Researcher: The target is a HIRAN domain-containing protein from Lutibacter: MSGRIKFEDRVFYISVRGIRFENSDGSSRTEYLLKLKPNDKLELVKEPDNIFDKHAVKIVYEKNLQIGYVPKELSSIISEYLESGLRYEIKHLNISRAEIGYRLSCEFNLKFSKEI

The starting binder is an antibody Fv: VH: DVQLQESGPSLVKPSQTLSLTCSVTGDSITSRAWSWIRKFPGNRLEYMGYVSKDGSTYYNPSLKSRISITRDTSKNQYYLDLNSVTTEDTATYYCANGNLDYWGQGTLVTVSA VL: DIVLTQSPATLSVTPGNSVSLSCRASQSVDLFLHWYQQKSHESPRLLIKYASESESGIPSRFRGRGRGTRFRLSINSVETEDFGMYFCQQGYDGNLTFGGGTKLEIK

Folding the sequences together gives this model.
């Protein structure tokens, strides 16, 4: 063993953070989420210039329409997985409404594997 | 279909505790959050607070030291207690679910000497 | 606290005409602005959620729009059953507040 860290196939459970905040261009993350359909594709985009989390990972659809962030407690390891060369797949996308204030939540499984 | 019904006294004296019951049918009390709202003379609505599915509570800061919301899962009821009432607490009191899409009929409570 | 200011306080209209009610928030509530109708001797009834999404069973003449701090409820071709109070309500921070209401009355 060379001592190199190797990335194994792995599944993360993601609860999207920051849904209620606006994007820097003034667009609404909630509005995008309300329009999202079951077959729409989500993508992960690193945000290395984020002053609060240098490992921040945005969650977007249609290339640039941000709906939120990967949780901060997972951002470092997921950022490493995005650099690993493994492919990823988003499964079991679930959008639900909270019991109070009609807030939205968005959850999914994030699967990394060598072959998708 | 979910139905809510308020019950309790229609007249309470100043300095006493106002106590109301909401009876819920058509759903389990533990499956949702449940709210209390009141409407003052002059048609002003005030959100008072809620009890969530896990039994945790939120109270409007303006009422925080005086309000208590509790529930009894065996009776499928939840309750409002408002301490130290004054005539300014005269209102129609409503129970509702947490997202405020199911409401009771409302009960007028008058606070008068 | 997020203050919701509704205008006008009273709106007189002849049935068949259309009206627009205003709700303004003291800070952004994004899309977390909801509209209620309350007729005399009735409980509030949810009309519109998320600023523009009609609740099931609400007539299509009720339309909501807005985002952030400015919101409107439109009622096309007002019917006699539409007279009563209209309230906006926000749930952005979990500290739910209501606007002061607009009374819709017959001219």
């Amino acid at each position: 063993m060379s001592g190199r860290i190797k990335f194994e196939d792995r599944v993360f459970y993601i609860s999207v953070r920051g849904i209620r905040f606006e994007n820097s261009d003034g667009s609404s993350r909630t509005e995008y989420l309300l329009k999202l359909k079951p077959n729409d594709k989500l993508e992960l985009v690193k945000e290395p210039d984020n002053i609060f989390d240098k490992h921040a990972v945005k969650i977007v659809y249609e290339k640039n329409l941000q709906i939120g962030y990967v949780p901060k407690e997972l951002s470092s390891i997921i950022s490493e997985y995005l650099e690993s060369g493994l492919r990823y797949e988003i499964k079991h996308l679930n959008i639900s409404r909270a019991e109070i204030g009609y807030r939205l939540s968005c959850e999914f499984n994030l699967k990394f594997s060598k072959e998708i | 279909d979910v139905q809510l019904q308020e019950s309790g006294p229609s007249l309470v004296k100043p300095s006493q505790t106002l106590s109301l019951t909401c009876s819920v049918t058509g759903d389990s009390i533990t499956s949702r959050a449940w709210s209390w709202i009141r409407k003052f003379p002059g048609n002003r609505l005030e959100y008072m607070g809620y009890v969530s599915k896990d039994g945790s509570t939120y109270y409007n800061p303006s009422l925080k030291s005086r309000i208590s919301i509790t529930r009894d899962t065996s009776k499928n009821q939840y309750y409002l207690d408002l301490n130290s009432v004054t005539t300014e607490d005269t209102a129609t009191y409503y129970c509702a679910n947490g997202n405020l899409d199911y409401w009771g009929q409302g009960t007028l409570v008058t606070v008068s000497a | 606290d997020i203050v919701l200011t509704q205008s006008p306080a009273t709106l007189s209209v002849t049935p068949g005409n259309s009206v627009s009610l205003s709700c303004r928030a003291s800070q952004s509530v994004d899309l977390f602005l909801h509209w209620y109708q309350q007729k005399s001797h009735e409980s509030p009834r949810l009309l519109i959620k998320y600023a523009s999404e009609s609740e099931s069973g609400i007539p299509s003449r009720f339309r909501g729009r807005g985002r952030g701090t400015r919101f409107r409820l439109s009622i096309n071709s007002v019917e006699t059953e539409d007279f009563g109070m209209y309230f906006c309500q926000q749930g952005y921070d979990g500290n739910l507040t209501f606007g002061g209401g607009t009374k819709l009355e017959i001219k």

How does it sit?

Modeller: All structures and binding effects here are computed, not measured. Numbering is sequential along each chain; HC and LC mark the binder's heavy and light chains, and unprefixed residues are the target's.

The Fv surrounds the target's R97 to R103 turn. HC N99 hydrogen-bonds to its backbone, HC Y50 rests against I100, and LC F32, LC H34 and LC Y50 gather around Y102. LC E53 forms a salt bridge with R97, and LC R67 another with E22.

Researcher: Is the HC G98E mutant predicted to bind more strongly?

Modeller: No, it is predicted to bind far more weakly. This CDR-H3 glycine only grazes E99, I100 and G101, and with glutamate no reliable pose emerges. There may be no room for a side chain.

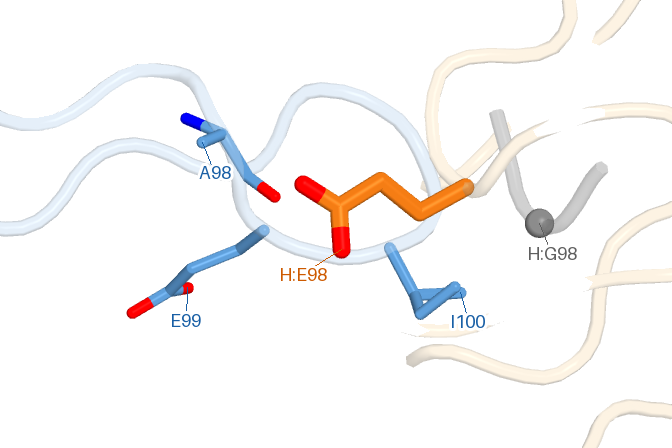
HC G98E beside target A98, E99 and I100, with the old residue gray, the new orange and the target blue. In every panel, a dashed line is a polar contact in that particular model; the text counts only contacts that most of the models share.

Researcher: If I introduce LC Y50W, does predicted binding go down?

Modeller: No, it goes up, and this mutant becomes the incumbent. In CDR-L2, both rings contact L34, R97, Y102 and L104 and hydrogen-bond to Y102's backbone; the larger indole may cover that patch better. Elsewhere, LC R67 gains a salt bridge with E31, while LC D30 approaches the similarly charged E22.

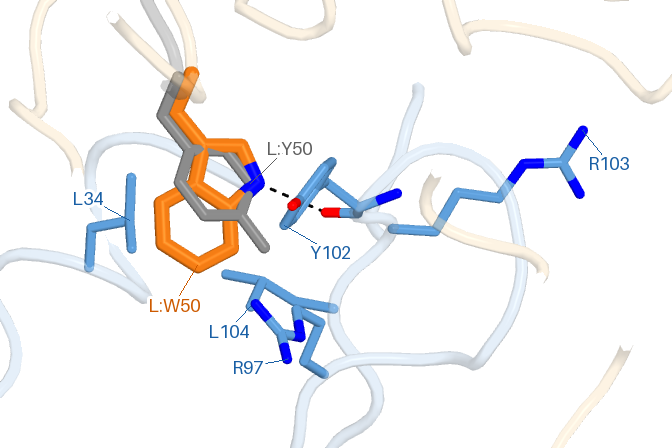
LC Y50W beside target L34, R97, Y102 and L104.

Researcher: After HC G98M, is binding more or less avid?

Modeller: Much less avid, the predictions suggest. Glycine's light contact with the turn gives way to an uncertain pose. Methionine is neutral, so charge alone is unlikely to explain this position's sensitivity.

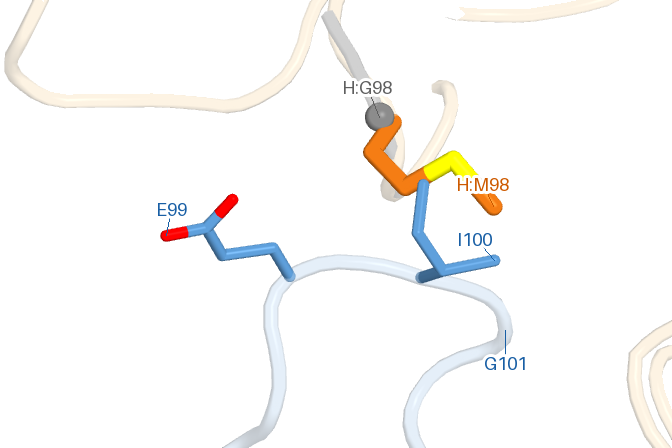
HC G98M laid onto the earlier pose, with target E99, I100 and G101.

Researcher: Describe the change in predicted affinity from LC W50Y with LC G94V.

Modeller: It falls. Tyrosine keeps tryptophan's contacts, and LC E53 regains its bridge to R97. In CDR-L3, glycine skimmed R103, whereas valine meets I100. Undoing the tryptophan may account for the loss, but valine's share is unresolved.

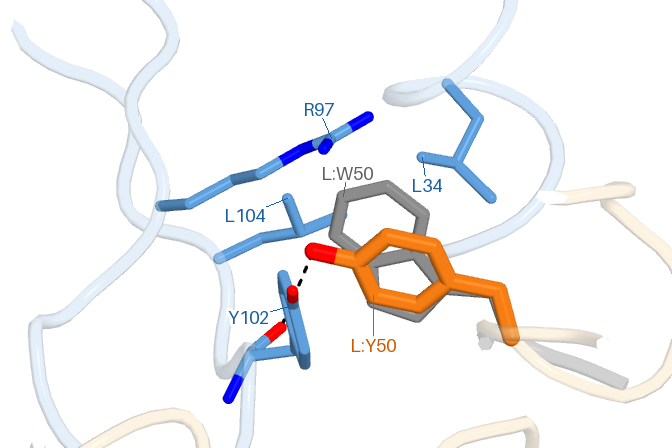
LC W50Y beside target L34, R97, Y102 and L104.

Researcher: Would HC N99V make the binder better?

Modeller: Probably not; it is predicted to be far worse. The CDR-H3 asparagine hydrogen-bonds to the backbone from A98 through Y102. Valine still touches E99 and Y102, but its nonpolar side chain cannot replace those bonds, which likely explains the drop.

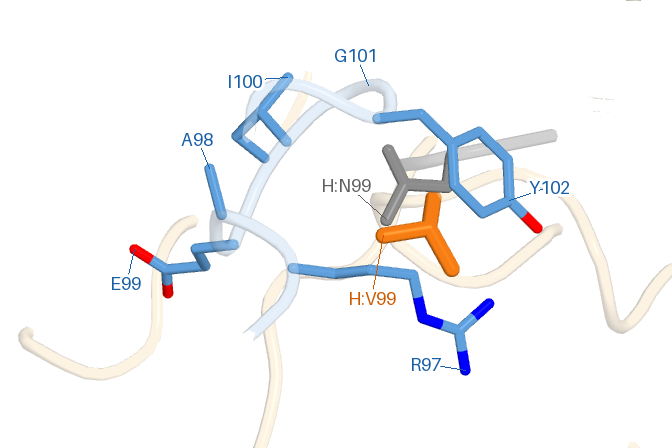
HC N99V beside target R97 through Y102.

Researcher: Is HC D101Q with LC D30N expected to bind more strongly?

Modeller: No, weaker binding is expected. HC D101, in CDR-H3, has a salt bridge to R97 and a hydrogen bond to Y102; neutral glutamine hardly reaches Y102. In CDR-L1, LC N30 keeps the S28 bond, removes the like charge near E22 and bonds to R20's backbone, though LC R67 leaves S28. The HC losses may dominate, but neither substitution is isolated.

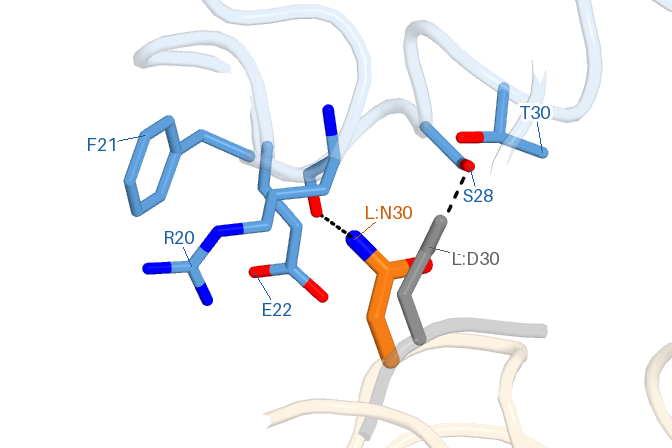
LC D30N beside target R20, E22 and S28.

Researcher: So if I introduce LC G91L, does binding go down?

Modeller: Yes, predicted binding drops sharply. This CDR-L3 glycine just brushes G101 and R103, and the leucine mutant cannot be placed with confidence. Its bulk probably obstructs a close approach.

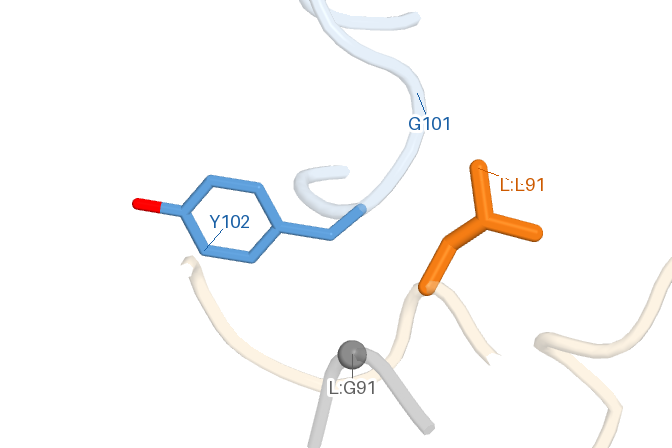
LC G91L beside target G101 and Y102.

Researcher: After HC N99H with LC F32Y, is binding more or less avid?

Modeller: Less avid, as modelled. Histidine contacts R97 and retains bonds to A98 and Y102, but loses the rest of asparagine's network. The CDR-L1 tyrosine keeps Y102 and R103, gives up R20 and T30, and bonds to L104's backbone. The pose also shifts, rearranging other contacts, so blame is hard to assign.

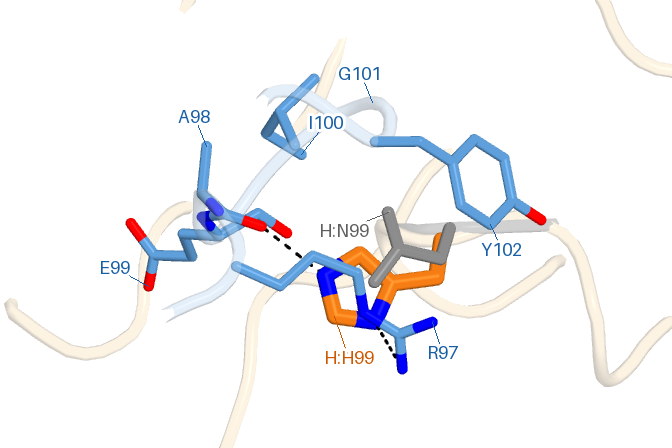
HC N99H beside target R97 through Y102, with the old binder laid onto the new pose.

Researcher: What happens to predicted affinity with HC Y50F?

Modeller: It falls. This CDR-H2 ring lies against I100 with or without its hydroxyl. LC L96 picks up I100 and HC N99 loses its packing against E99, but these changes don't clearly explain the result.

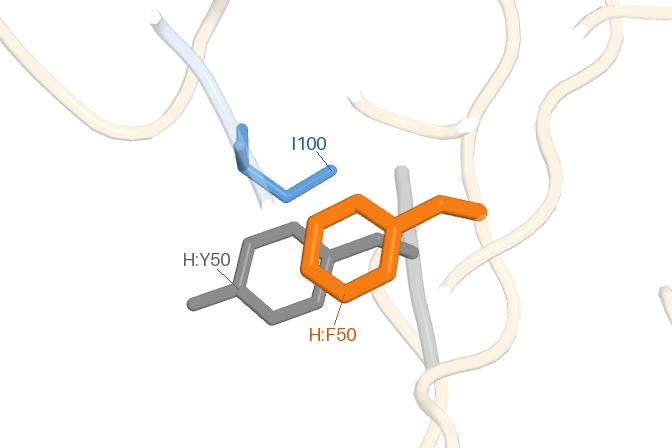
HC Y50F beside target I100.

Researcher: Would HC R32E with HC Y50V improve the binder?

Modeller: Probably not; the prediction is worse. The CDR-H1 residue scarcely meets E99 with either charge, and valine still touches I100. Despite some new contacts nearby, HC N99 again loses packing against E99. Removing the ring or adding an acid near E99 could each be costly.

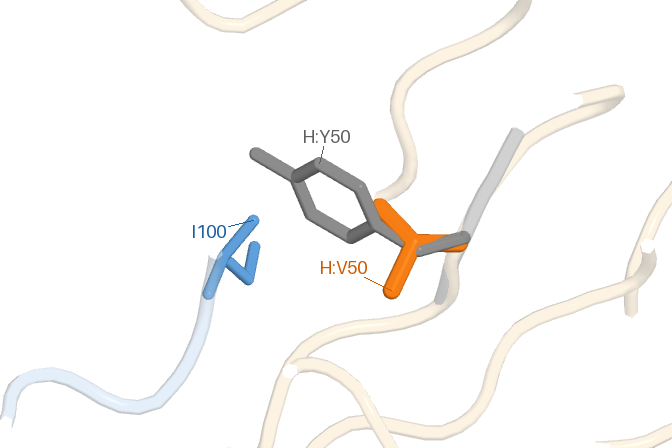
HC Y50V beside target I100.

Researcher: Is HC G98A predicted to bind more strongly?

Modeller: No, far more weakly. Adding just a methyl where glycine skirts E99, I100 and G101 leaves no dependable pose. Either space is very tight or the loop needs glycine's backbone freedom.

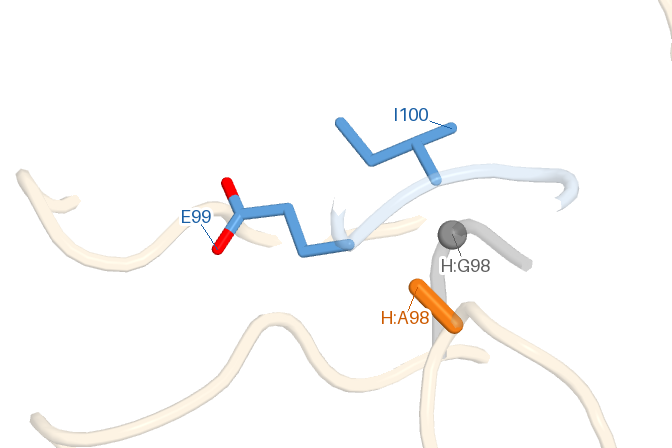
HC G98A beside target E99 and I100.

Researcher: If I introduce HC N99R with LC W50L, does predicted binding go down?

Modeller: No, it goes up, and both substitutions enter the incumbent. Arginine trades much of asparagine's network for a bond to R97's backbone, while still touching E99 and Y102 and bonding to Y102 through its own backbone. Leucine keeps L34 and Y102 but gives up R97, L104 and the hydrogen bond. LC E53 regains its R97 salt bridge, whereas HC K53 leaves E99 and HC D101 loses its Y102 bond. The new arrangement around R97 may outweigh the losses, but the credit belongs to the pair.

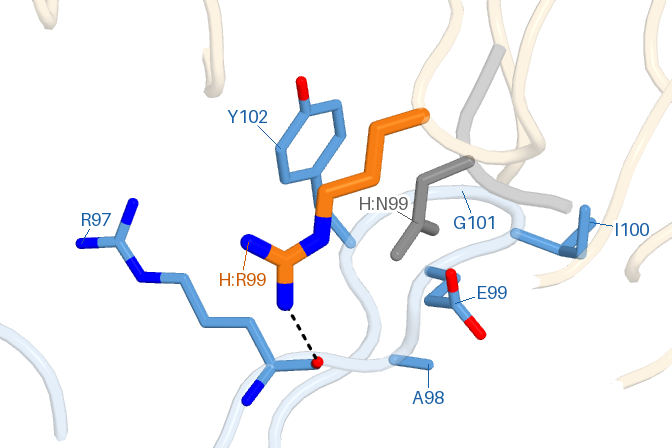
HC N99R beside target R97 through Y102.

Researcher: After HC Y50L, is binding more or less avid?

Modeller: Far less avid, by prediction. Leucine touches I100 as tyrosine does, while LC D93 gains a salt bridge with R20 and LC F32 loses T30. The contacts leave so large a drop unexplained.

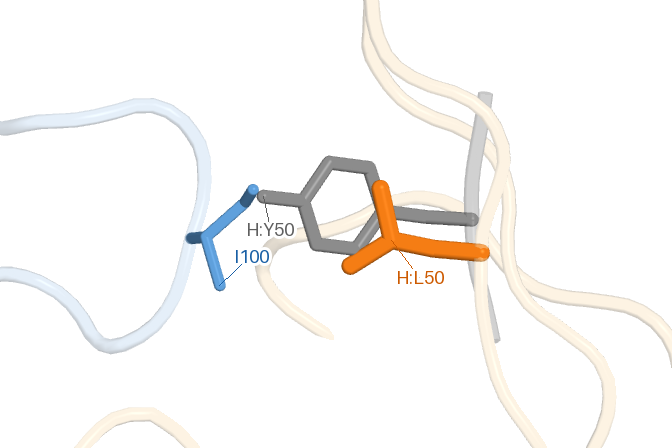
HC Y50L beside target I100.

Researcher: Describe the effect of LC L31A with LC L96R.

Modeller: Predicted affinity falls steeply, and no trustworthy pose remains. LC L31, in CDR-L1, leans on T30 and E31, while LC L96, in CDR-L3, sits at the edge of I100. Lost packing, a bulky charge beside a hydrophobic residue, or both could be responsible.

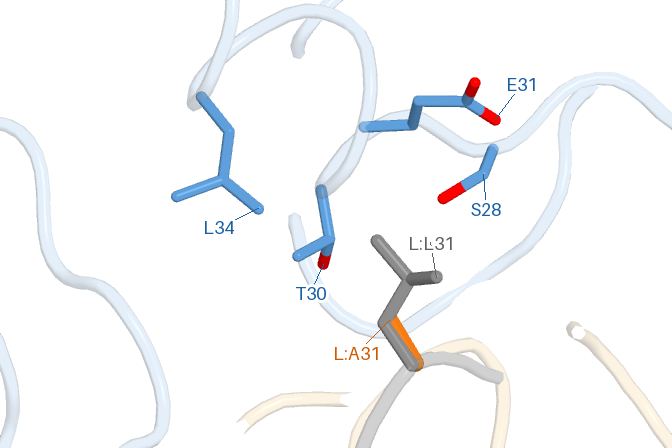
LC L31A beside target S28, T30, E31 and L34.

Researcher: Would HC G98L with LC G91F make the binder better?

Modeller: Probably not; it is modelled as far worse. The HC glycine lightly touches E99 and I100, and the LC glycine G101. Enlarging both leaves the pose undetermined, consistent with the single substitutions at these sites.

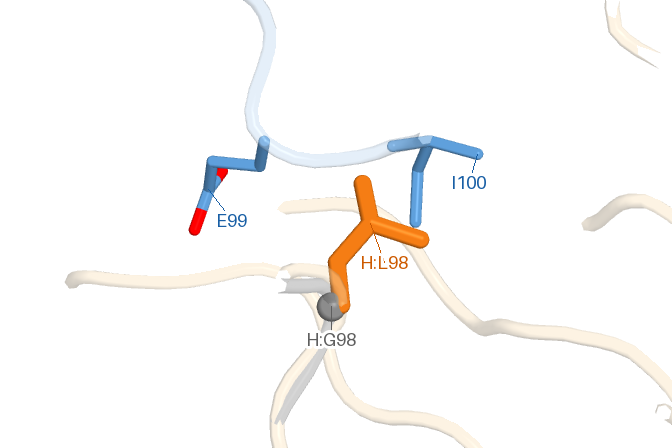
HC G98L laid onto the earlier pose, with target E99 and I100.

Researcher: Is HC Y50R predicted to bind more strongly?

Modeller: No, more weakly. Arginine keeps the I100 contact and LC L50 reaches R97, but HC A33 loses I100 and HC R99 loses its backbone bond to Y102. A flexible, charged side chain may support the turn less well than tyrosine.

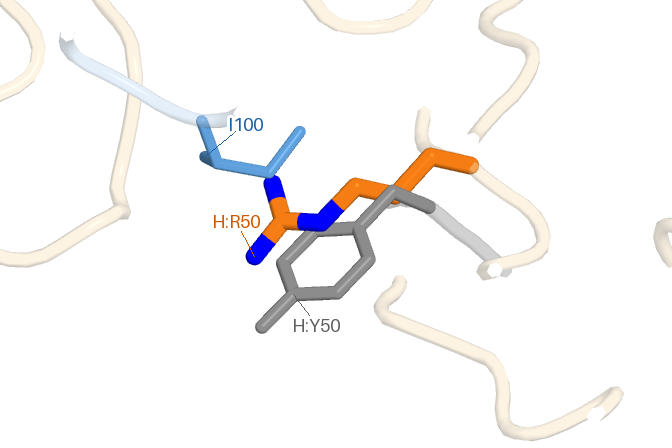
HC Y50R beside target I100.

Researcher: If I introduce LC Y92S, does binding go down?

Modeller: Yes, computed binding drops greatly. The CDR-L3 tyrosine bonds to R20's backbone and, through its own backbone, to R103. Serine, probably too short to span that gap, only grazes R103. LC D30 also loses its S28 bond, and LC F32 its T30 contact.

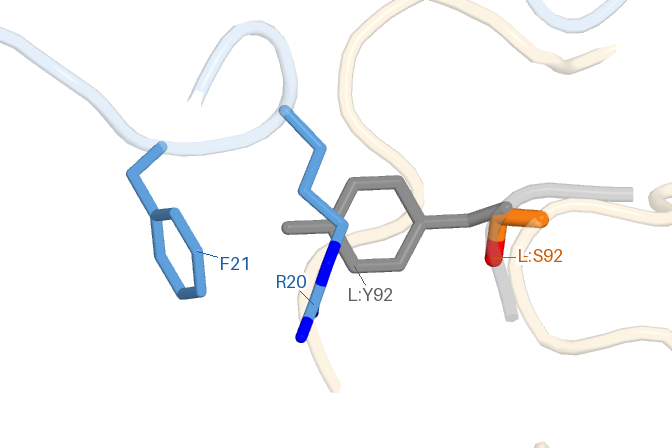
LC Y92S beside target R20 and F21.

Researcher: Which design is best overall?

Modeller: The one differing from the start by HC N99R and LC Y50L, predicted to be far better and with a confidently modelled interface: VH: DVQLQESGPSLVKPSQTLSLTCSVTGDSITSRAWSWIRKFPGNRLEYMGYVSKDGSTYYNPSLKSRISITRDTSKNQYYLDLNSVTTEDTATYYCANGRLDYWGQGTLVTVSA VL: DIVLTQSPATLSVTPGNSVSLSCRASQSVDLFLHWYQQKSHESPRLLIKLASESESGIPSRFRGRGRGTRFRLSINSVETEDFGMYFCQQGYDGNLTFGGGTKLEIK

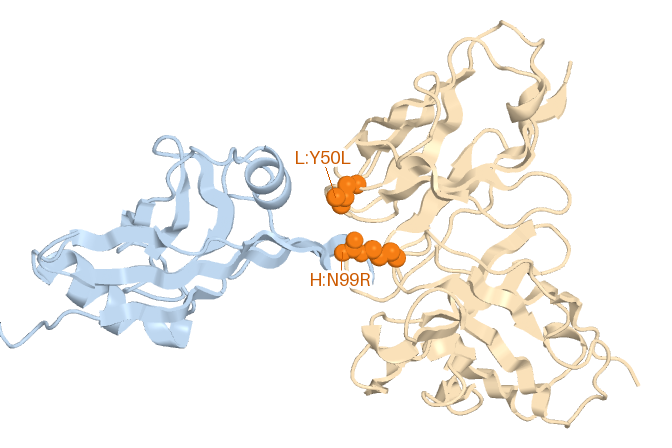
The final complex, with the target pale blue, the binder pale orange and side chains changed from the start as orange spheres.

Researcher: What does this target want from a binder?

Modeller: The predictions favor a close fit around the R97 to R103 turn. At HC 99 they favor a side chain that hydrogen-bonds to the target backbone, best as arginine paired with leucine at LC 50 against L34 and Y102. Alongside HC N99, tryptophan beats tyrosine at LC 50. They also favor tyrosine at HC 50 against I100, and at LC 92 reaching R20. The best design retains hydrophobic packing from LC L31 and LC F32, and salt bridges from LC E53 to R97 and LC R67 to E22.

They disfavor replacing the glycines at HC 98 and LC 91, placing valine at HC 99, or exchanging HC Y50, even for phenylalanine. A residue that hardly touches the target may still have no room to grow.